# Reading an antibody interface with a HicB family antitoxin

The target is a toxin-antitoxin system HicB family antitoxin: MTTAKKAERTLQQVKMPDDLHRAIKMKAVQDDVLMQEVFDEAMKKLIADRKTKKIQYLASPREGKSRSFWLRDSILTEVQSAAEQDDVPVNRVEYTALVRFFE

The starting antibody Fv, numbered sequentially along each chain: VH: QVQLVESGGGVVRPGRSLRLSCAASGFTFSDYGMNWVRQAPGKGLEWVAYIRRIEGAPYYRDSVKGRFTISRDDSKNTLYLQMNSLRTEDTAVYYCARSSRLYSPEGRWSNAMDVWGLGTTVTVSS VL: DIVMTQSPLSLSVTPGEPASISCRSSQSFGLLKALSTLDWYLQKPGHSPQLLIYLVSNRASGVPDRFSGSGSGTEYTLKISRVEAEDVGVYYCMQRFYPTITFGQGTKLEIK

Predicted complex (target, then binder):
Amino acid sequence: MTTAKKAERTLQQVKMPDDLHRAIKMKAVQDDVLMQEVFDEAMKKLIADRKTKKIQYLASPREGKSRSFWLRDSILTEVQSAAEQDDVPVNRVEYTALVRFFE
Amino acid sequence: QVQLVESGGGVVRPGRSLRLSCAASGFTFSDYGMNWVRQAPGKGLEWVAYIRRIEGAPYYRDSVKGRFTISRDDSKNTLYLQMNSLRTEDTAVYYCARSSRLYSPEGRWSNAMDVWGLGTTVTVSS
Amino acid sequence: DIVMTQSPLSLSVTPGEPASISCRSSQSFGLLKALSTLDWYLQKPGHSPQLLIYLVSNRASGVPDRFSGSGSGTEYTLKISRVEAEDVGVYYCMQRFYPTITFGQGTKLEIK
């Protein structure tokens, strides 16, 4: 059995409004981290919240652009598991996590 | 062991320039964002400028934009503040402060200023 | 422009008694609340400021557990459960909201 020793990342694409994308950028600047780390944080928060409450998943936004983020594989596994258990697409879980993170 | 030491303060007339330096030791300087914070005699703390570790991007309070320039030289472990067009209201003790790299139990990054220098005094008077 | 308003600006406390300092932000964050952080600093007489509390409620290393922070939105509180002589000085809240970093006016704490 091979244990992953280095964090690996997989490209995720999420449609979102420009205001949300700008908030992610501003958070990255404020925390002095990369935008991908902000994406990691938002996913982790949703996974943690899900342990104590049922998540209300949002519909895909009507307006916006597809945005790319490199998500840590260990976090993606948890997001994929939540998506499967809750019977929703992964990118809808990810979009919901981002919206909830900035509320 | 972790230490920040400011220098370059002095007495100058309005309209002149000064350059402050902050020498860092006891930590990997390039891993941290850095701040200048000032305190006028008998007054409270006032943030002046911040520079990120990533790309060295600078940010300023409005009243010093265009007059002050924050910069860093990671090879010399030194933070700088170039102060041009000095005014009497710039009179203060200037502190160098390190932004923390603390990750909270709640899973958030902290940028709180966890290490401070002793300050250097700038007096702008006619 | 964010204004951080501290209350009270001065307090005099009998040793062993509690103290409470509030900090109010003029800014509503709405969608951007995740971009805001709130920290507390103490400046003892003749010294540089020192970090007490980061991210609302987390004590910095070496800070006694009699200090606690709480709050959300626009209202924040620093509490000292039992004031000691070494706690004298000026307390500042600070809010970081990109690109703005703003200190409160300070609250001077004295021993009665």

All structures and binding effects described here are computed predictions, and none was measured in an experiment.

## The loops facing target M26 to D32

Problem: VH R53 rests against target D32, forming a salt bridge and hydrogen bonds that involve the backbone. What does VH R53→H do?

Solution: Predicted affinity stays about the same, and the starting design remains the incumbent, the best design so far. Histidine loses the salt bridge but keeps the other contacts, while the backbone of VH G33 gains a hydrogen bond to target D32. The charge at this position appears dispensable.

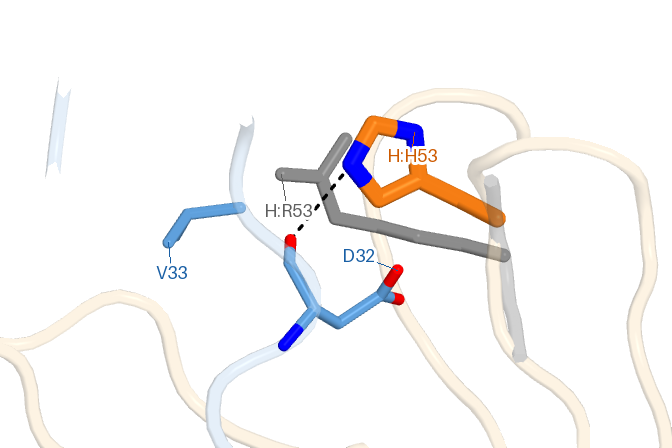
VH R53→H beside target D32 and V33, with the old side chain in gray, the new one in orange and target residues in blue. Dashes in these pictures mark polar contacts in a single prediction; a bond that most other predictions lack is treated as absent in the text.

Problem: VL L35 lies against target M26 and K27 on a helix, and its backbone hydrogen-bonds to target Q30. How does VL L35→Y fare?

Solution: The change is predicted to weaken binding, so leucine stays. The variant cannot be placed reliably on the target, leaving its contacts unknown. A long, rigid ring may fit poorly where the backbone approaches the helix so closely.

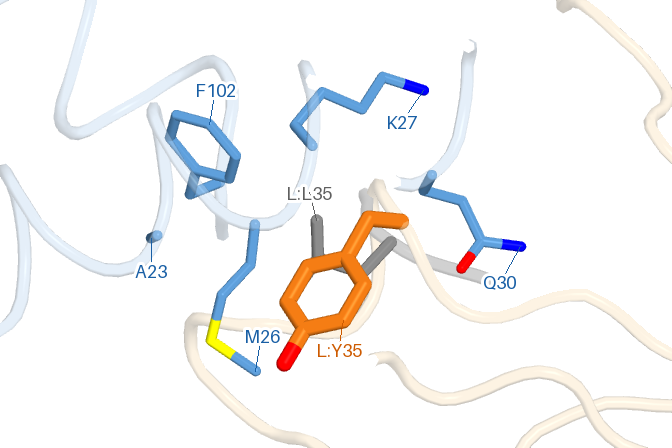
VL L35→Y with target A23, M26, K27, Q30 and F102.

Problem: VH R52 hydrogen-bonds to the backbone of target A28 and V33, leans on V29 and D32, and forms a salt bridge with D32. What follows from VH R52→Y?

Solution: Predicted affinity decreases sharply, and the incumbent stands. No dependable binding geometry emerges. Either the lost polar contacts or the shape of the ring could be responsible, and this trial alone cannot separate them.

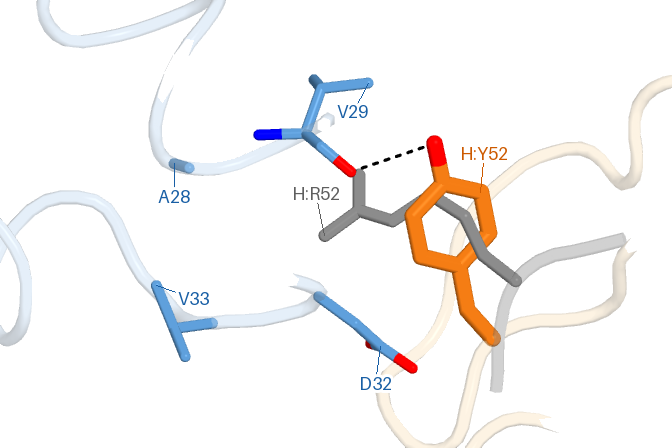
VH R52→Y with target A28, V29, D32 and V33.

Problem: VL L31 grazes target F102 and E103. VL Y98 sits against target M26 and V29, with a backbone hydrogen bond to Q30. What is the effect of VL L31→N/VL Y98→F?

Solution: The pair is computed to be roughly neutral and is not kept. Asparagine still brushes target F102. Phenylalanine contacts target V29 and Q30 rather than M26, and preserves the backbone hydrogen bond, which may be why little changes overall.

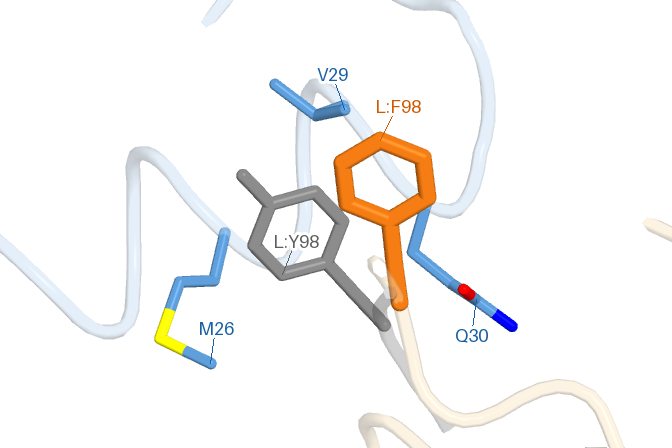
VL Y98→F with target M26, V29 and Q30.

## CDR-H3 near target D31 and E41

Problem: VH W109 covers target D31 and V33 and hydrogen-bonds to E41. What happens with the much smaller side chain of VH W109→S?

Solution: Predicted binding is essentially unchanged, and tryptophan remains. Serine hydrogen-bonds to target D31, and its backbone to E41. These polar contacts plausibly offset the lost packing on this acidic patch.

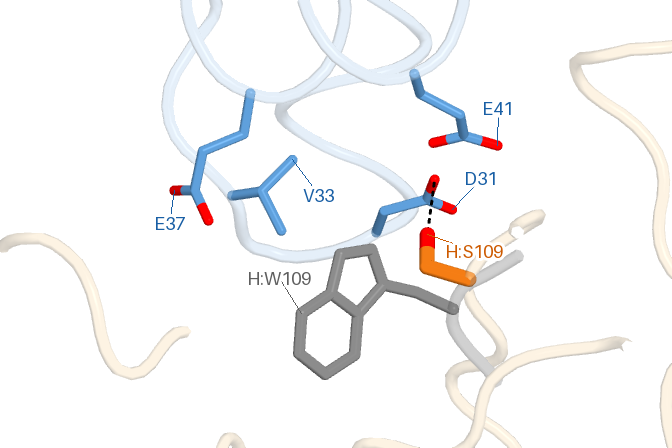
VH W109→S with target D31, V33, E37 and E41.

## The VL loops around target Q30

Problem: VL A34 nestles against target F101 and F102, with a backbone hydrogen bond to K27. Its neighbor VL L35 contacts target M26, K27 and Q30. How does VL A34→Q/VL L35→Y compare with the incumbent?

Solution: This variant is a poorer predicted binder and is set aside, with no trustworthy model of its contacts. The tyrosine was already unfavorable alone, so glutamine evidently fails to rescue it. What glutamine would do by itself is unknown.

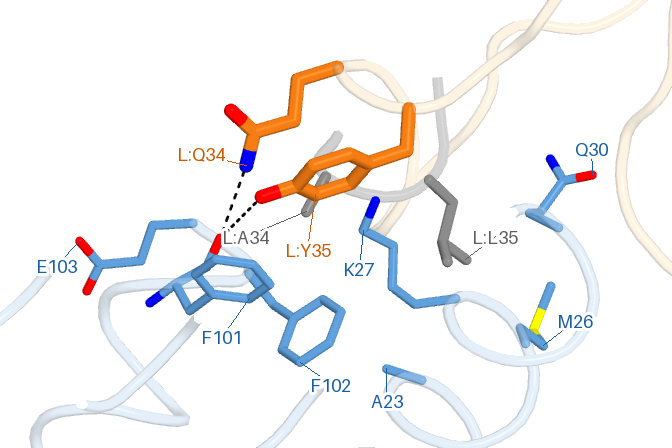
VL A34→Q/VL L35→Y with target residues including M26, K27, Q30, F101 and F102.

Problem: VL F97 makes only glancing contact with target Q30. What comes of adding a hydroxyl through VL F97→Y?

Solution: Predicted affinity increases, and this variant becomes the incumbent. Tyrosine touches target Q30 just as lightly, so the contacts do not explain the gain.

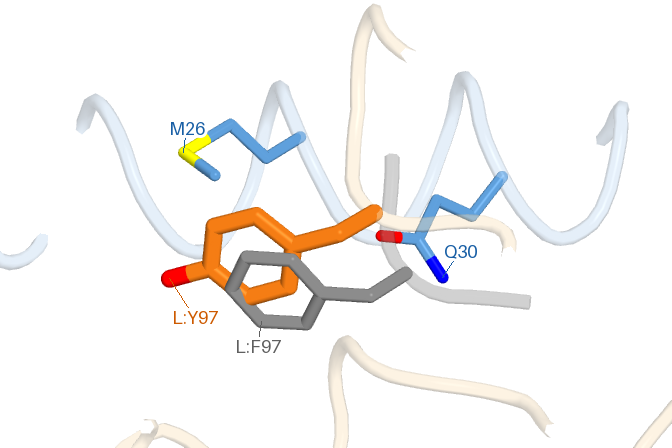
VL F97→Y with target M26 and Q30.

## CDR-H2 and the target loop from D32 to L34

Problem: VH R52 still has its salt bridge to target D32, its hydrogen bonds to the A28 and V33 backbone, and its packing against V29 and D32. Where does VH R52→L leave the design?

Solution: It is about as good a predicted binder as the incumbent, which keeps arginine. Leucine gives up the polar contacts but still presses against target V29 and D32. This suggests that the earlier trouble with tyrosine came from its ring more than from the missing charge.

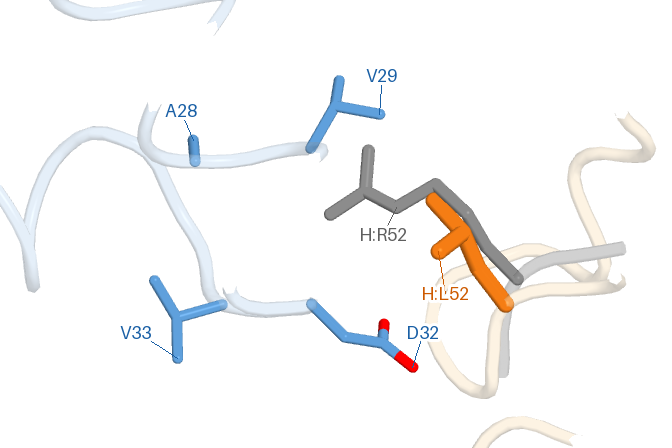
VH R52→L with target A28, V29, D32 and V33.

Problem: VH I54 lies on target V33 and L34, and its backbone hydrogen-bonds to D32. In the incumbent, VL R96 only skims target V29 and Q30. What should we expect from VH I54→T/VL R96→K?

Solution: The pair is computed to be strongly unfavorable and is dropped. Its placement on the target is too uncertain to read. Smaller, polar threonine may cover the two hydrophobic target residues poorly, but the lysine could also contribute, since neither change is tried alone.

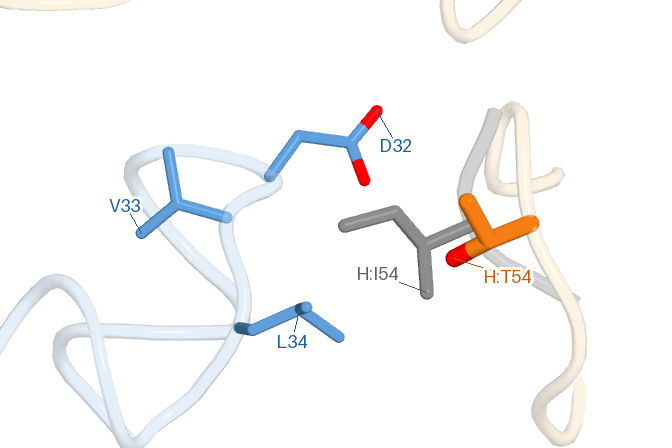
VH I54→T, laid onto the incumbent's pose, with target D32, V33 and L34.

## CDR-L1 and CDR-H3

Problem: VL L32 is in faint contact with target F102. Does moving the side chain's branch point, with VL L32→I, matter?

Solution: Predicted affinity hardly moves, and leucine is retained. Isoleucine settles more fully against target F102, VL A34 gains contact with target F101, and VH R53 gains a salt bridge to target E37. Extra contacts in a model need not mean stronger predicted binding.

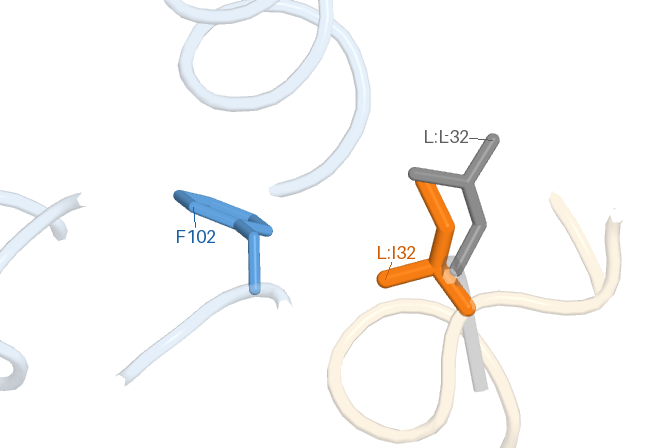
VL L32→I with target F102.

Problem: VH N111 hydrogen-bonds to the backbone of target Q30, while VL L31 brushes target F102 and E103. What does VH N111→H/VL L31→F bring?

Solution: The pair is predicted to weaken binding greatly, and the incumbent holds. Histidine rests on target D31 and bonds to that residue's backbone instead, while VH R101 loses its own hydrogen bond there. Phenylalanine meets target D19. Histidine may be displacing a useful neighbor, though the blame cannot be divided between the two changes.

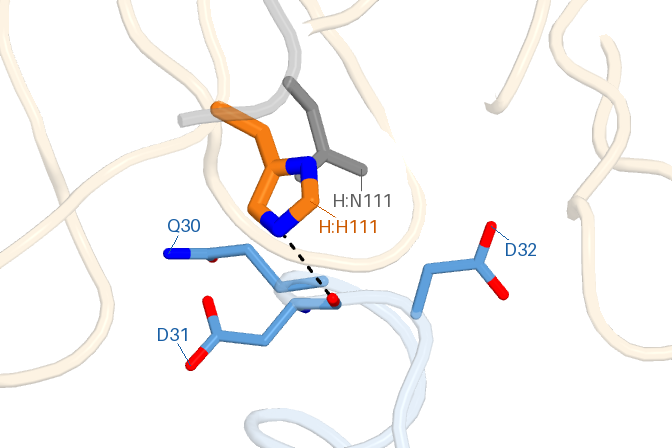
VH N111→H with target Q30, D31 and D32.

## The side chains around target V29

Problem: VL Y98 contacts target M26 and V29 and holds Q30 through a backbone hydrogen bond. What does VL Y98→F do on its own?

Solution: The change is computed to make little difference, so tyrosine stays. Phenylalanine loses the contact with target M26 but keeps V29 and the bond to Q30. As in the earlier paired trial, the hydroxyl seems unnecessary.

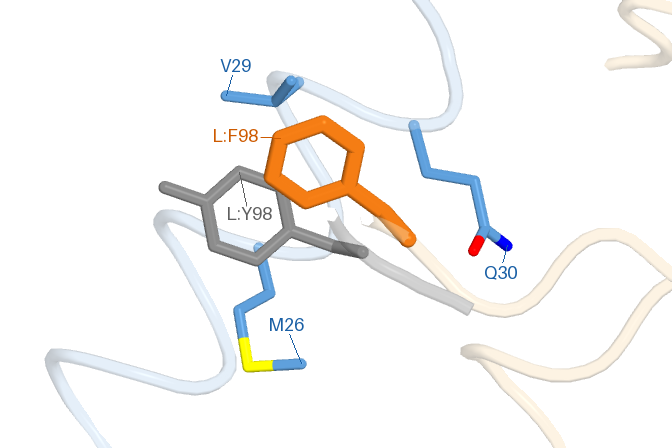
VL Y98→F as a single change, with target M26, V29 and Q30.

Problem: VH R52 engages target A28, V29, D32 and V33, and VL Y98 engages target M26, V29 and Q30. How does the design respond to VH R52→W/VL Y98→V?

Solution: The result is a far poorer predicted binder with no reliable bound arrangement, and it is discarded. Tryptophan fits the idea that bulky rings do not suit VH position 52. However, valine also removes the ring at VL position 98, and either change could do the damage.

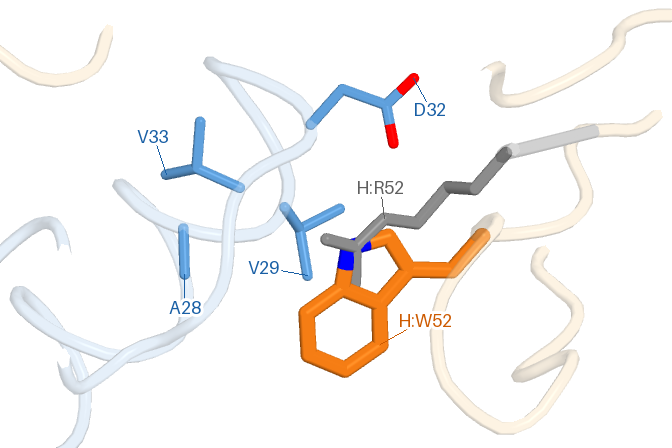
VH R52→W with target A28, V29, D32 and V33.

## CDR-H3 and the VL loops along the target helices

Problem: In the incumbent, VH Y103 only just reaches target E41, and VL S36 lightly touches target Q30. What is the outcome of VH Y103→R/VL S36→I?

Solution: Together the changes are predicted to strengthen binding, and both join VL Y97 in the new incumbent. Arginine forms a salt bridge with target E41, whereas isoleucine makes no lasting contact with the target. A long, positive side chain reaching an acidic one is the likelier explanation, but no variant isolates it.

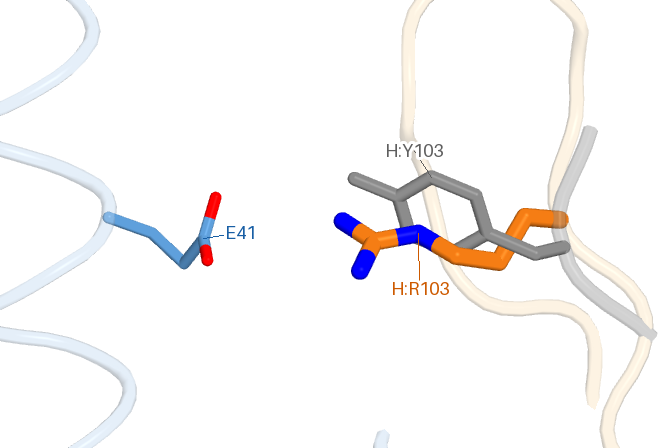
VH Y103→R with target E41.

Problem: VL P99 has no persistent contact with the target. What might VL P99→V do?

Solution: The change is computed to be favorable and is carried forward. Valine grazes target V29, a modest contact to account for the gain. Replacing proline also frees the backbone, which may help the loop position the neighboring VL Y98.

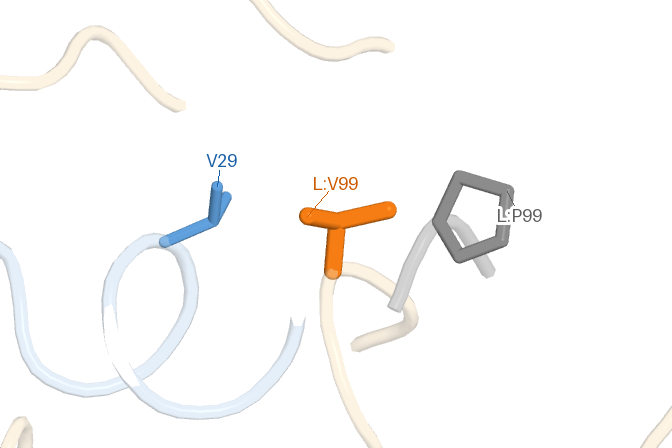
VL P99→V with target V29.

Problem: VH N111 still hydrogen-bonds to the backbone of target Q30. How does the shorter side chain of VH N111→S perform?

Solution: Predicted affinity is about level, so the incumbent keeps asparagine. Serine loses the hydrogen bond and merely skims target Q30. That bond appears to matter little, so any harm from the earlier histidine more likely came from its size.

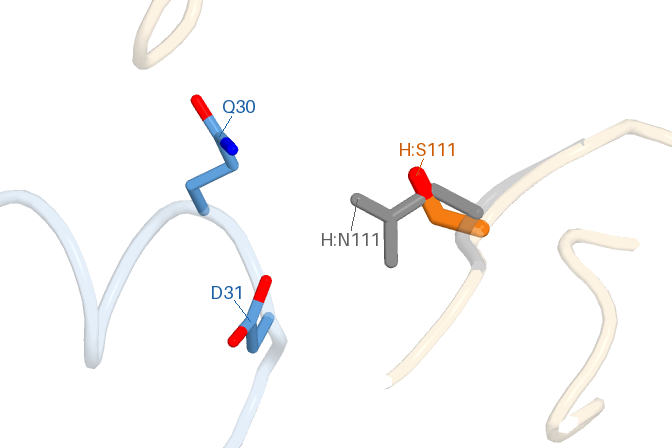
VH N111→S with target Q30 and D31.

## The whole interface

The best design carries VH Y103→R/VL S36→I/VL F97→Y/VL P99→V. It is a far better predicted binder than the start, although confidence in its modelled interface is only moderate.

Its sequence: VH: QVQLVESGGGVVRPGRSLRLSCAASGFTFSDYGMNWVRQAPGKGLEWVAYIRRIEGAPYYRDSVKGRFTISRDDSKNTLYLQMNSLRTEDTAVYYCARSSRLRSPEGRWSNAMDVWGLGTTVTVSS VL: DIVMTQSPLSLSVTPGEPASISCRSSQSFGLLKALITLDWYLQKPGHSPQLLIYLVSNRASGVPDRFSGSGSGTEYTLKISRVEAEDVGVYYCMQRYYVTITFGQGTKLEIK

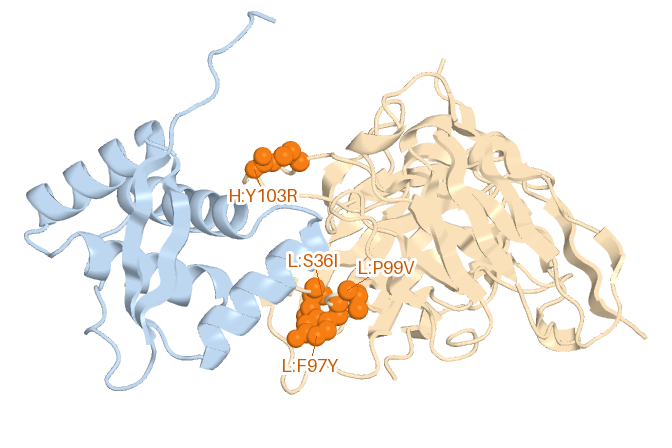
The final complex, with the target in pale blue, the binder in pale orange and the side chains that differ from the start as orange spheres.

The predictions favor a binder that grips the target helix from M26 to D31 and the adjoining loop from D32 to L34. On the helix, VL A34, L35 and Y98 combine backbone hydrogen bonds with nonpolar packing. Leucine is preferred to tyrosine at VL 35, while tyrosine and phenylalanine serve about equally at VL 98. On the loop, VH 52 needs a side chain that fits against target V29 and D32, as arginine and leucine both do, and hydrophobic VH I54 covers target V33 and L34. Histidine is tolerated at VH 53, and serine at VH 109 or VH 111.

The predicted gains lie at the margins of this core: tyrosine at VL 97, valine at VL 99, and arginine at VH 103 facing target E41, tried only together with isoleucine at VL 36. The predictions argue against bulky rings at VH 52 and VL 35. They also disfavor the pairs VH I54→T/VL R96→K and VH N111→H/VL L31→F, without showing which member of each is responsible.